# Side-chain changes in an antibody Fv against ribonuclease VapC

The target, bacterial ribonuclease VapC: MYLIDTNVISETRKRDRANPGVRAFFRQAAREGAALYLSALTVGELQRGVALIRHRGDTAQAEVLEQWLATVLDDFGRLVLPVDADVAQVWGQLRAPRPEHALDKFIAATALIHDLTIVTRNVEDFRGTGAMLLNPFT

The starting Fv, with heavy (HC) and light (LC) chains each numbered sequentially: VH: QVQLQQSGPELVRPGASVKMSCKASGYNLIYYKSHWVKQRPGQALEWIGMINPYSGRITLNQKFRGKATLNVDKSSNTAYMQLSSLTSEDSAVYYCARQYDSALYWGQGTTLTVSS VL: DIQMTQSPASLSASVGETVTITCRASENIFNQLTWYQQKQGKSPQLLVYNADTLGEGVPSRFSGSGSGTQFSLKINSLQPEDFGGYFCQHFLRYPLTFGGGTKLEVK

Computed backbone of the complex, before any changes:
Amino acid sequence: MYLIDTNVISETRKRDRANPGVRAFFRQAAREGAALYLSALTVGELQRGVALIRHRGDTAQAEVLEQWLATVLDDFGRLVLPVDADVAQVWGQLRAPRPEHALDKFIAATALIHDLTIVTRNVEDFRGTGAMLLNPFT
Amino acid sequence: QVQLQQSGPELVRPGASVKMSCKASGYNLIYYKSHWVKQRPGQALEWIGMINPYSGRITLNQKFRGKATLNVDKSSNTAYMQLSSLTSEDSAVYYCARQYDSALYWGQGTTLTVSS
Amino acid sequence: DIQMTQSPASLSASVGETVTITCRASENIFNQLTWYQQKQGKSPQLLVYNADTLGEGVPSRFSGSGSGTQFSLKINSLQPEDFGGYFCQHFLRYPLTFGGGTKLEVK
């Protein structure tokens, strides 16, 4: 079971032009019936990206990305994992004694509690959390 | 200093049960999965299963369903494995291991001998 | 289940030589491959995880490479303490499975 990071879900917008490793990962996960999750924080990061494009005045692209994000949320549905007290407790432990990289540590806390492997291009951002890491990019 | 101290060697009769312990020190067991692995001479290592001590979730290799039972005692920072209905095929070294990232950090092993 | 095929099963080499051990997975495991050293009568010790990431305190003469289904562990300039057993393990999904091992012996 997998927790999909921002850079991996964003790559899926490229469809046939997406990185071959990312495409292979999703095909293999589908064949195995593996559950794919998003963190609520990942949704927040995606929404921020769209909001930045809209604030720059690129309204046409912002609308395209908003529609894409709506599709992602519909497809994932209940597999968007909430922020709750259990995740927050693990998050607090991961930030002691060092508080840096708080958002990445929150993703890692979610993965640890739910027995998920983090699927990300940036595995180094999650080093030291103890969560399982998979970089599908080739 | 992170360590896993496993219980001592066991000599048991066929048909009996045995419970092995794996005490963690230098870290809190509840934040990392604990794995159990069987090693027999001349054979590849066999993964028995894991327990997520925070959620209590257990995943067993199908080969060990009905054979192995995994537990954690959070208050003593100790993982346990019980093996039931022992046969000579269960004679092996059994390791516990802490998972961190995609790596296992192993205890010293417990030798089990099942002999009539 | 994912099968891990390791080769060679045994290898003889001299101190100062460079050796390579290989591991093949029966399906794509991306970079989810881990190498351990196990000396006789001892517990396994981490060498490499995520295919190419060196474990803490592991000498730089060890290196891992590969992705997908083909992986290698390379030991440059063998030292006397490097003789012993080596095995791979995948971390893609349960059950976790191990290579059959390689016994590295002094020539």
């Amino acid at each position: 079971m997998y927790l999909i990071d921002t850079n991996v879900i964003s790559e899926t917008r490229k469809r046939d032009r997406a990185n071959p490793g990312v495409r292979a990962f999703f095909r293999q996960a589908a064949r195995e019936g593996a559950a794919l999750y998003l963190s609520a924080l990942t949704v927040g990061e995606l929404q921020r990206g769209v909001a930045l494009i809209r604030h720059r005045g690129d309204t046409a692209q912002a609308e395209v990305l908003e529609q894409w994000l709506a599709t992602v949320l519909d497809d994932f549905g209940r597999l968007v994992l909430p922020v709750d007290a259990d995740v927050a407790q693990v998050w607090g432990q991961l930030r002691a004694p060092r508080p840096e990289h708080a958002l990445d540590k929150f993703i890692a806390a979610t993965a640890l509690i739910h027995d998920l492997t983090i699927v990300t291009r940036n595995v180094e951002d999650f080093r030291g959390t103890g969560a399982m890491l998979l970089n599908p990019f080739t | 200093q992170v360590q896993l101290q496993q219980s001592g060697p066991e000599l048991v009769r066929p048909g009996a049960s045995v419970k092995m312990s794996c005490k963690a020190s230098g870290y809190n067991l509840i934040y990392y999965k604990s794995h159990w692995v069987k090693q027999r001479p001349g054979q590849a290592l066999e993964w028995i299963g894991m327990i997520n001590p925070y959620s209590g979730r257990i995943t067993l290799n199908q080969k060990f369903r009905g054979k192995a039972t995994l537990n954690v005692d959070k208050s003593s920072n100790t993982a346990y494995m019980q093996l039931s209905s022992l046969t000579s095929e269960d004679s092996a070294v059994y390791y516990c291991a802490r998972q961190y990232d995609s790596a296992l950090y192993w205890g010293q092993g417990t030798t089990l001998t099942v002999s009539s | 289940d994912i099968q891990m095929t390791q080769s060679p099963a045994s290898l003889s080499a001299s101190v100062g030589e460079t050796v390579t051990i290989t591991c093949r997975a029966s399906e794509n495991i991306f970079n989810q491959l881990t190498w351990y050293q196990q000396k006789q009568g001892k517990s396994p010790q981490l060498l490499v995880y995520n295919a190419d990431t060196l474990g803490e305190g592991v000498p730089s003469r060890f290196s891992g490479s590969g992705s997908g289904t083909q992986f290698s562990l390379k030991i440059n300039s063998l030292q006397p303490e490097d003789f012993g057993g080596y095995f791979c393990q995948h971390f893609l999904r349960y059950p976790l499975t191990f290579g059959g091992g390689t016994k590295l012996e002094v020539k």

Nothing here is measured in a laboratory: both the structures and the effects of the changes are computed predictions.

## HC Tyr54→Phe, HC Gln99→Lys

HC Tyr54 hydrogen-bonds to target Gln89 and the Asp86 backbone while resting on Val90 and Ile113; HC Gln99 contacts target Met132. Predicted binding is far weaker, so the starting design remains the current lead. No reliable complex emerges, but a charge beside nonpolar Met132 may be costly.

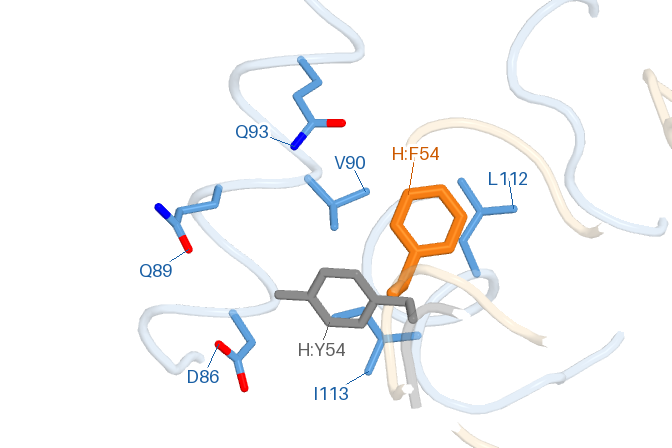
HC Tyr54→Phe, with the old side chain gray, the new one orange, and target residues including Gln89, Val90 and Ile113 blue. In every panel, a dashed line is a polar contact in that particular model; the text counts only contacts that most of the models share.

## HC Tyr32→Thr, HC Arg57→Asn, LC Phe30→Asp

HC Tyr32 grazes target Thr129 and Gly130, HC Arg57 pairs with target Asp115, and LC Phe30 lies against target Phe25 and Leu134. The mutant is predicted to be severely damaging. It cannot be placed with confidence, though losing a salt bridge and charging a hydrophobic contact are both plausible causes.

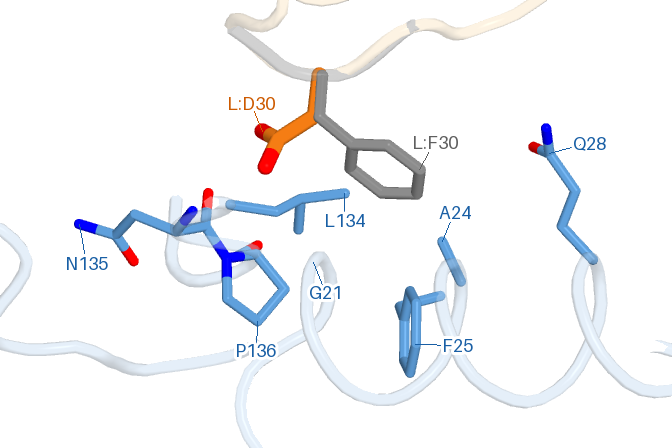
LC Phe30→Asp, overlaid on the earlier design's pose, near target Phe25 and Leu134.

## HC Asn52→Gln, HC Asp101→Val

HC Asn52 hydrogen-bonds to target Asp115 and the Leu112 backbone. HC Asp101 pairs with target Arg127, touches Leu133 and bonds backbone to backbone with Gly130. Predicted affinity falls steeply. The binding geometry is uncertain, so disruption of these polar contacts is only a conjecture.

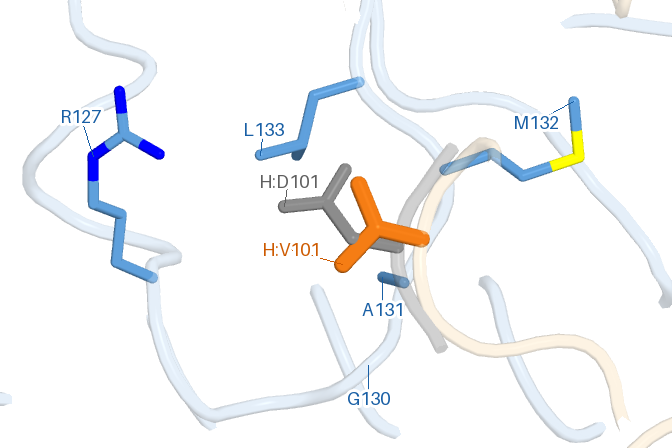
HC Asp101→Val near target Arg127, Gly130 and Leu133.

## HC Asp101→Ser, LC Asn28→Asp, LC Phe91→Leu

HC Asp101 pairs with target Arg127, the LC Asn28 backbone bonds to target Gln28, and LC Phe91 contacts target Met132. This mutant comes out behind in the prediction. HC Ser101 bonds to the backbone of target Gly130 and Ala131 but forms no salt bridge. Both LC replacements keep their contacts, although LC Glu27 loses its bond to target Gln28. Either loss could contribute.

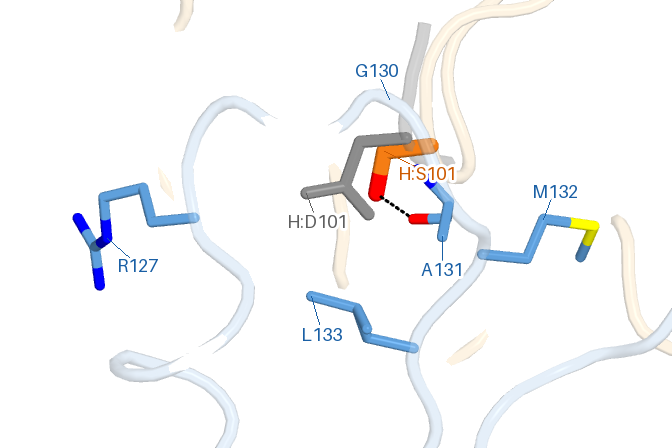
HC Asp101→Ser near target Arg127, Gly130 and Ala131.

## HC Tyr32→His, HC Asn52→Tyr, HC Tyr54→Phe

HC Tyr32 only brushes the target, whereas HC Asn52 and HC Tyr54 supply hydrogen bonds around target Asp115 and Gln89. The changes are predicted to diminish binding. HC His32 makes no lasting contact, the other new rings lean on target Ile113 and nearby residues without hydrogen bonding, and HC Asp101 loses its salt bridge. Packing apparently fails to repay the lost polar contacts.

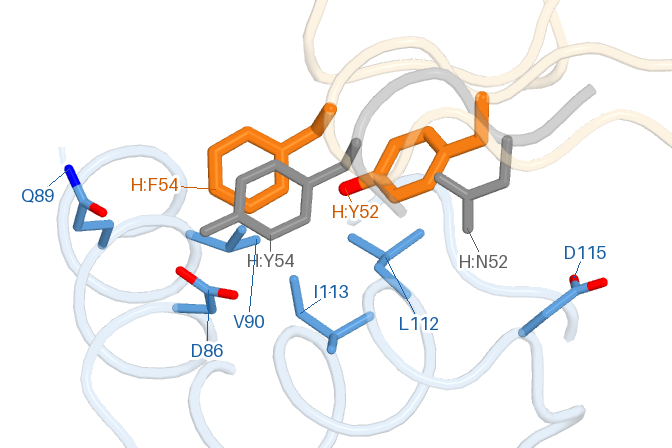
HC Tyr54→Phe and HC Asn52→Tyr near target Val90, Ile113 and Asp115.

## LC Asn28→Ser, LC Tyr49→Glu, LC Thr53→Val

LC Asn28 bonds through its backbone to target Gln28. LC Thr53 hydrogen-bonds to target Arg127, which framework residue LC Tyr49 skims. Predicted binding is weaker. LC Ser28 keeps the backbone bond, but neither LC Glu49 nor LC Val53 steadily engages the target, and LC Glu27 releases target Gln28. The missing hydrogen bonds may explain the decline.

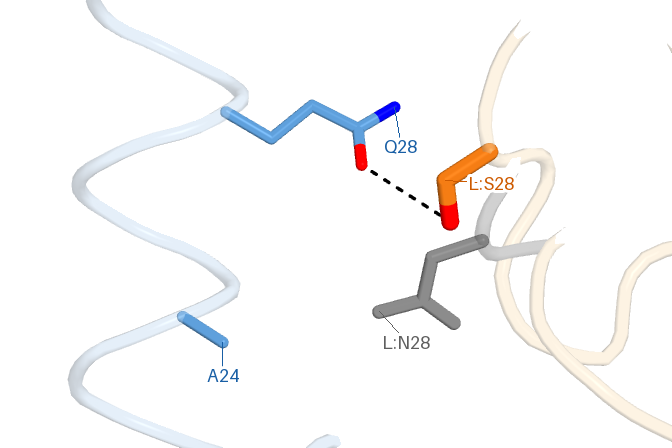
LC Asn28→Ser near target Ala24 and Gln28.

## LC Phe30→Trp, LC Asn50→Tyr

LC Phe30 covers target Phe25 and Leu134, while LC Asn50 scarcely reaches target Arg127 and Leu133. The pair is predicted to boost binding, and this mutant becomes the current lead.

LC Trp30 extends its contacts to target Gln28. LC Tyr50 lies against target Arg127 and Leu133 and hydrogen-bonds to the latter's backbone. The larger aromatic side chains probably fill the interface better, outweighing the loss of the HC Asp101 salt bridge, though their shares cannot be separated.

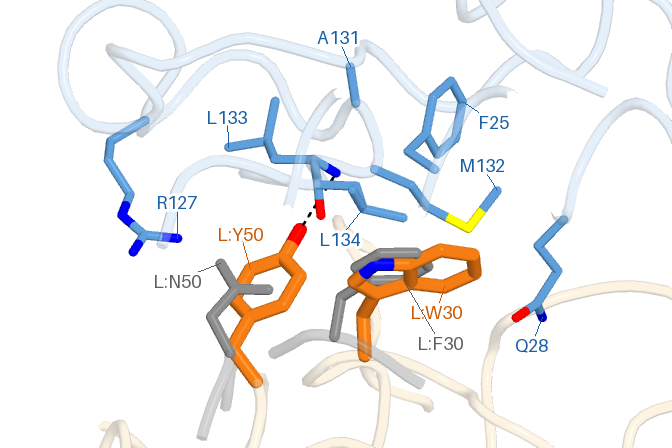
LC Phe30→Trp and LC Asn50→Tyr near target Phe25, Arg127, Leu133 and Leu134.

## HC Asn52→Arg, LC Tyr50→Leu

HC Asn52 bonds to target Leu112 and Asp115; LC Tyr50 engages target Arg127 and Leu133. The mutant comes out far behind in the prediction. HC Arg52 gains a salt bridge to target Asp115 but gives up the Leu112 backbone bond, and LC Leu50 makes only glancing contact. One new ion pair seems insufficient to offset these losses.

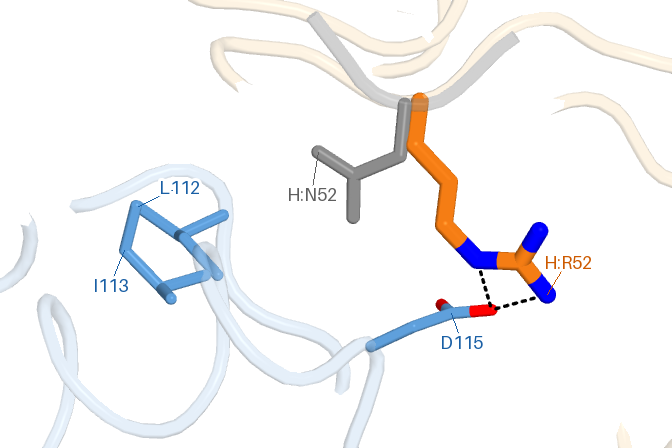
HC Asn52→Arg near target Leu112, Ile113 and Asp115.

## HC Asn52→His, LC Thr53→Glu, LC Phe91→Leu

HC Asn52 bonds to target Leu112 and Asp115, LC Thr53 now only grazes target Arg127, and LC Phe91 rests on target Met132. Predicted affinity rises, and all three changes enter the current lead.

LC Glu53 forms a salt bridge with target Arg127. HC His52 sits against target Asp115, which gains a hydrogen bond from LC Tyr94. These additions plausibly outweigh the fainter contact between LC Leu91 and target Met132.

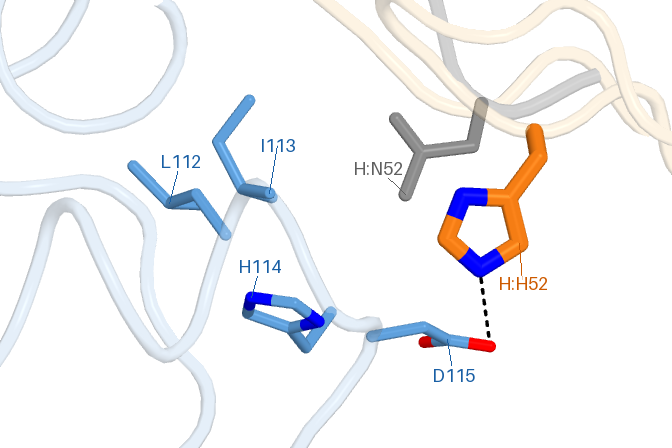
HC Asn52→His near target Leu112, Ile113 and Asp115.

## HC Tyr54→Phe, LC Gln32→Met, LC Tyr94→Lys

HC Tyr54 contacts target Val90 and Ile113. LC Gln32 touches target Leu134 and bonds to the Leu133 backbone, while LC Tyr94 bonds to target Asp115. Together the changes are predicted to be damaging. HC Phe54 trades target Val90 for Asp86, LC Met32 turns to target Met132, and LC Lys94 pairs with target Asp115. That salt bridge may not repay the lost hydrogen bonds, but no single cause stands out.

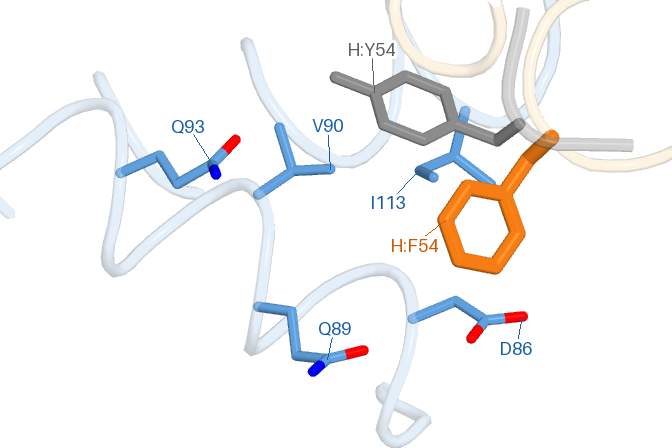
HC Tyr54→Phe near target Asp86, Val90 and Ile113.

## HC His52→Asn, LC Trp30→Phe, LC Tyr50→Asn

HC His52 touches target Asp115, LC Trp30 spans target Ala24, Phe25, Leu134 and Pro136, and LC Tyr50 holds target Leu133. With their starting residues restored, predicted binding is much weaker. No dependable complex is modelled, suggesting that LC Glu53 and LC Leu91, the only changes left, are insufficient on their own.

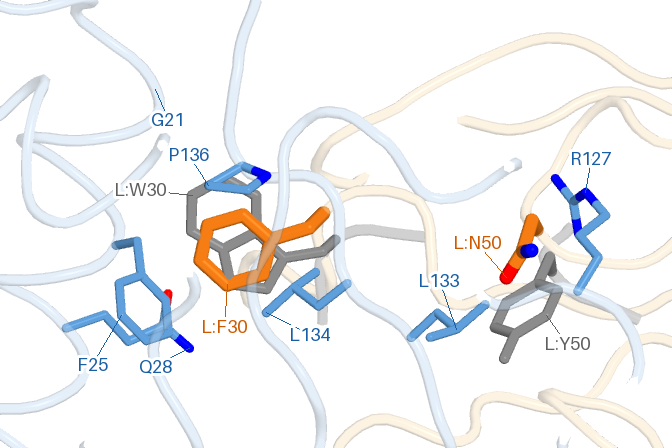
LC Trp30→Phe and LC Tyr50→Asn near target Phe25, Leu133 and Leu134.

## HC Tyr54→Phe, LC Trp30→Phe, LC Tyr50→Asn

HC Tyr54 rests on target Val90 and Ile113, and the two LC aromatics cover the surface around target Phe25 and Leu133. Predicted affinity falls sharply. HC Phe54 stays well packed, but LC Phe30 misses target Ala24 and Pro136, LC Asn50 hardly reaches target Leu133, and LC Tyr94 loses its hydrogen bond. Shrinking the LC pair is the likeliest cause.

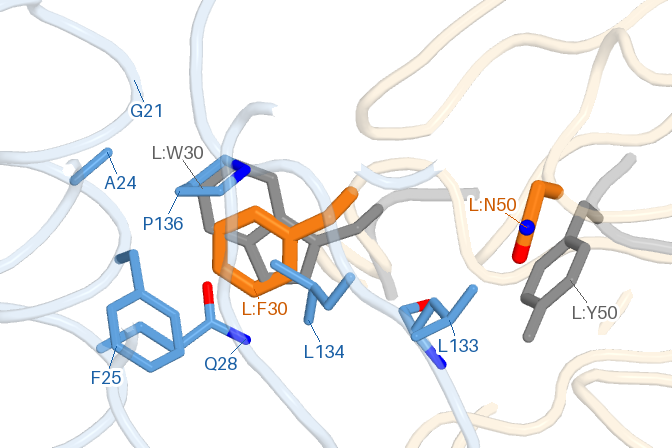
LC Trp30→Phe and LC Tyr50→Asn near target Ala24, Phe25, Leu133 and Pro136.

## HC Ile30→Tyr, HC Tyr31→Ile, LC Gln32→Leu

HC Ile30 has no stable target contact, HC Tyr31 leans on target Gln93, and LC Gln32 engages target Leu133 and Leu134. The combination is predicted to be advantageous and passes into the current lead.

HC Ile31 meets target Val90, LC Leu32 meets target Met132, and HC Tyr30 brushes target Gln93. The unchanged HC Tyr32 now settles against target Leu112 and Gly130 and bonds to the Thr129 backbone. Better nonpolar matching and this added engagement may together explain the gain.

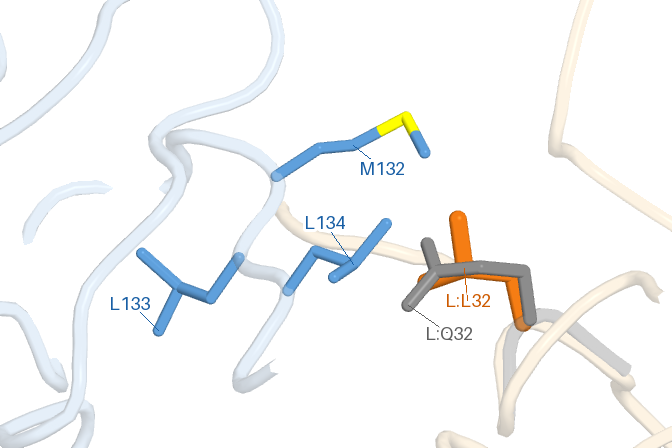
LC Gln32→Leu near target Met132, Leu133 and Leu134.

## HC Tyr32→Gln, HC Tyr54→Phe, HC Tyr100→Phe

HC Tyr32 and HC Tyr100 lie along target Gly128–Gly130 and bond to its backbone; HC Tyr54 contacts target Val90 and Ile113. The changes are predicted to be tolerated, leaving binding about the same, and are not carried forward. HC Gln32 disengages, but both phenylalanines stay packed and HC Tyr30 settles onto target Val90 and Gln93, perhaps compensating.

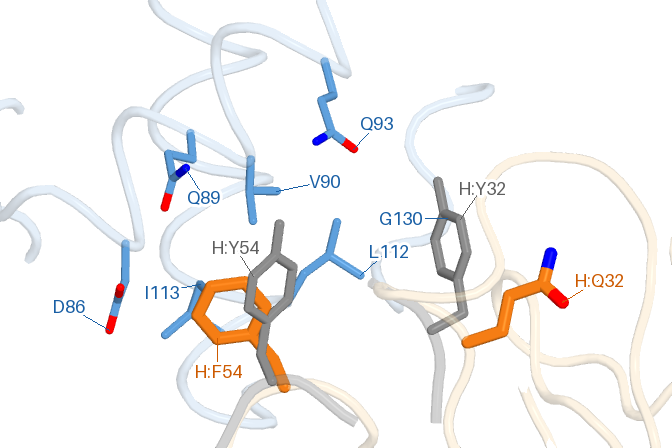
HC Tyr54→Phe and HC Tyr32→Gln near target Val90, Leu112, Ile113 and Gly130.

## The resulting design

The best design comes out far ahead of the start in the prediction. It carries HC Ile30→Tyr, Tyr31→Ile and Asn52→His, with LC Phe30→Trp, Gln32→Leu, Asn50→Tyr, Thr53→Glu and Phe91→Leu.

Its sequence: VH: QVQLQQSGPELVRPGASVKMSCKASGYNLYIYKSHWVKQRPGQALEWIGMIHPYSGRITLNQKFRGKATLNVDKSSNTAYMQLSSLTSEDSAVYYCARQYDSALYWGQGTTLTVSS VL: DIQMTQSPASLSASVGETVTITCRASENIWNLLTWYQQKQGKSPQLLVYYADELGEGVPSRFSGSGSGTQFSLKINSLQPEDFGGYFCQHLLRYPLTFGGGTKLEVK

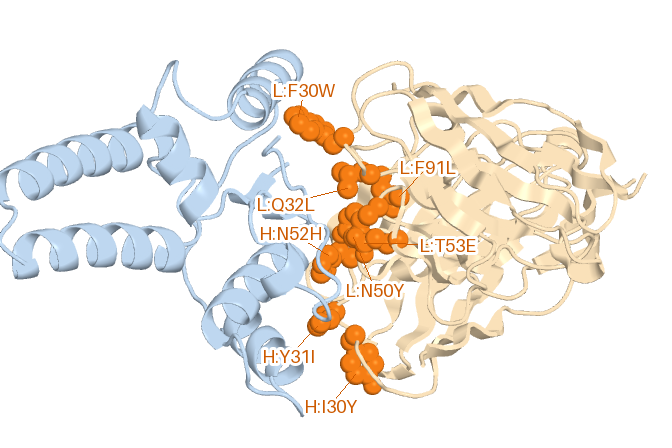
The final complex, with the target pale blue, the binder pale orange and side chains that differ from the start as orange spheres.

## What VapC wants from a binder

The predictions most consistently favor a pair of large aromatics: LC Trp30 over target Phe25 and Leu134, and LC Tyr50 at target Leu133. They also favor designs with aliphatic side chains at HC 31 and LC 32, facing target Val90 and Met132, and an acid at LC 53 facing target Arg127.

In the best design, HC Lys33 and LC Tyr94 hold target Asp115, with HC His52 bonding to the nearby Leu112 backbone. Rings at HC 54 and HC 100 cover target Ile113 and Gly130, and their hydroxyls appear dispensable in that setting.

The predictions disfavor mutants that shrink the LC aromatic pair, put charge at LC 30 or HC 99, replace HC Asp101, or trade hydrogen bonds around target Asp115 for new salt bridges. Every change is made alongside others, so these preferences for single positions remain inferences.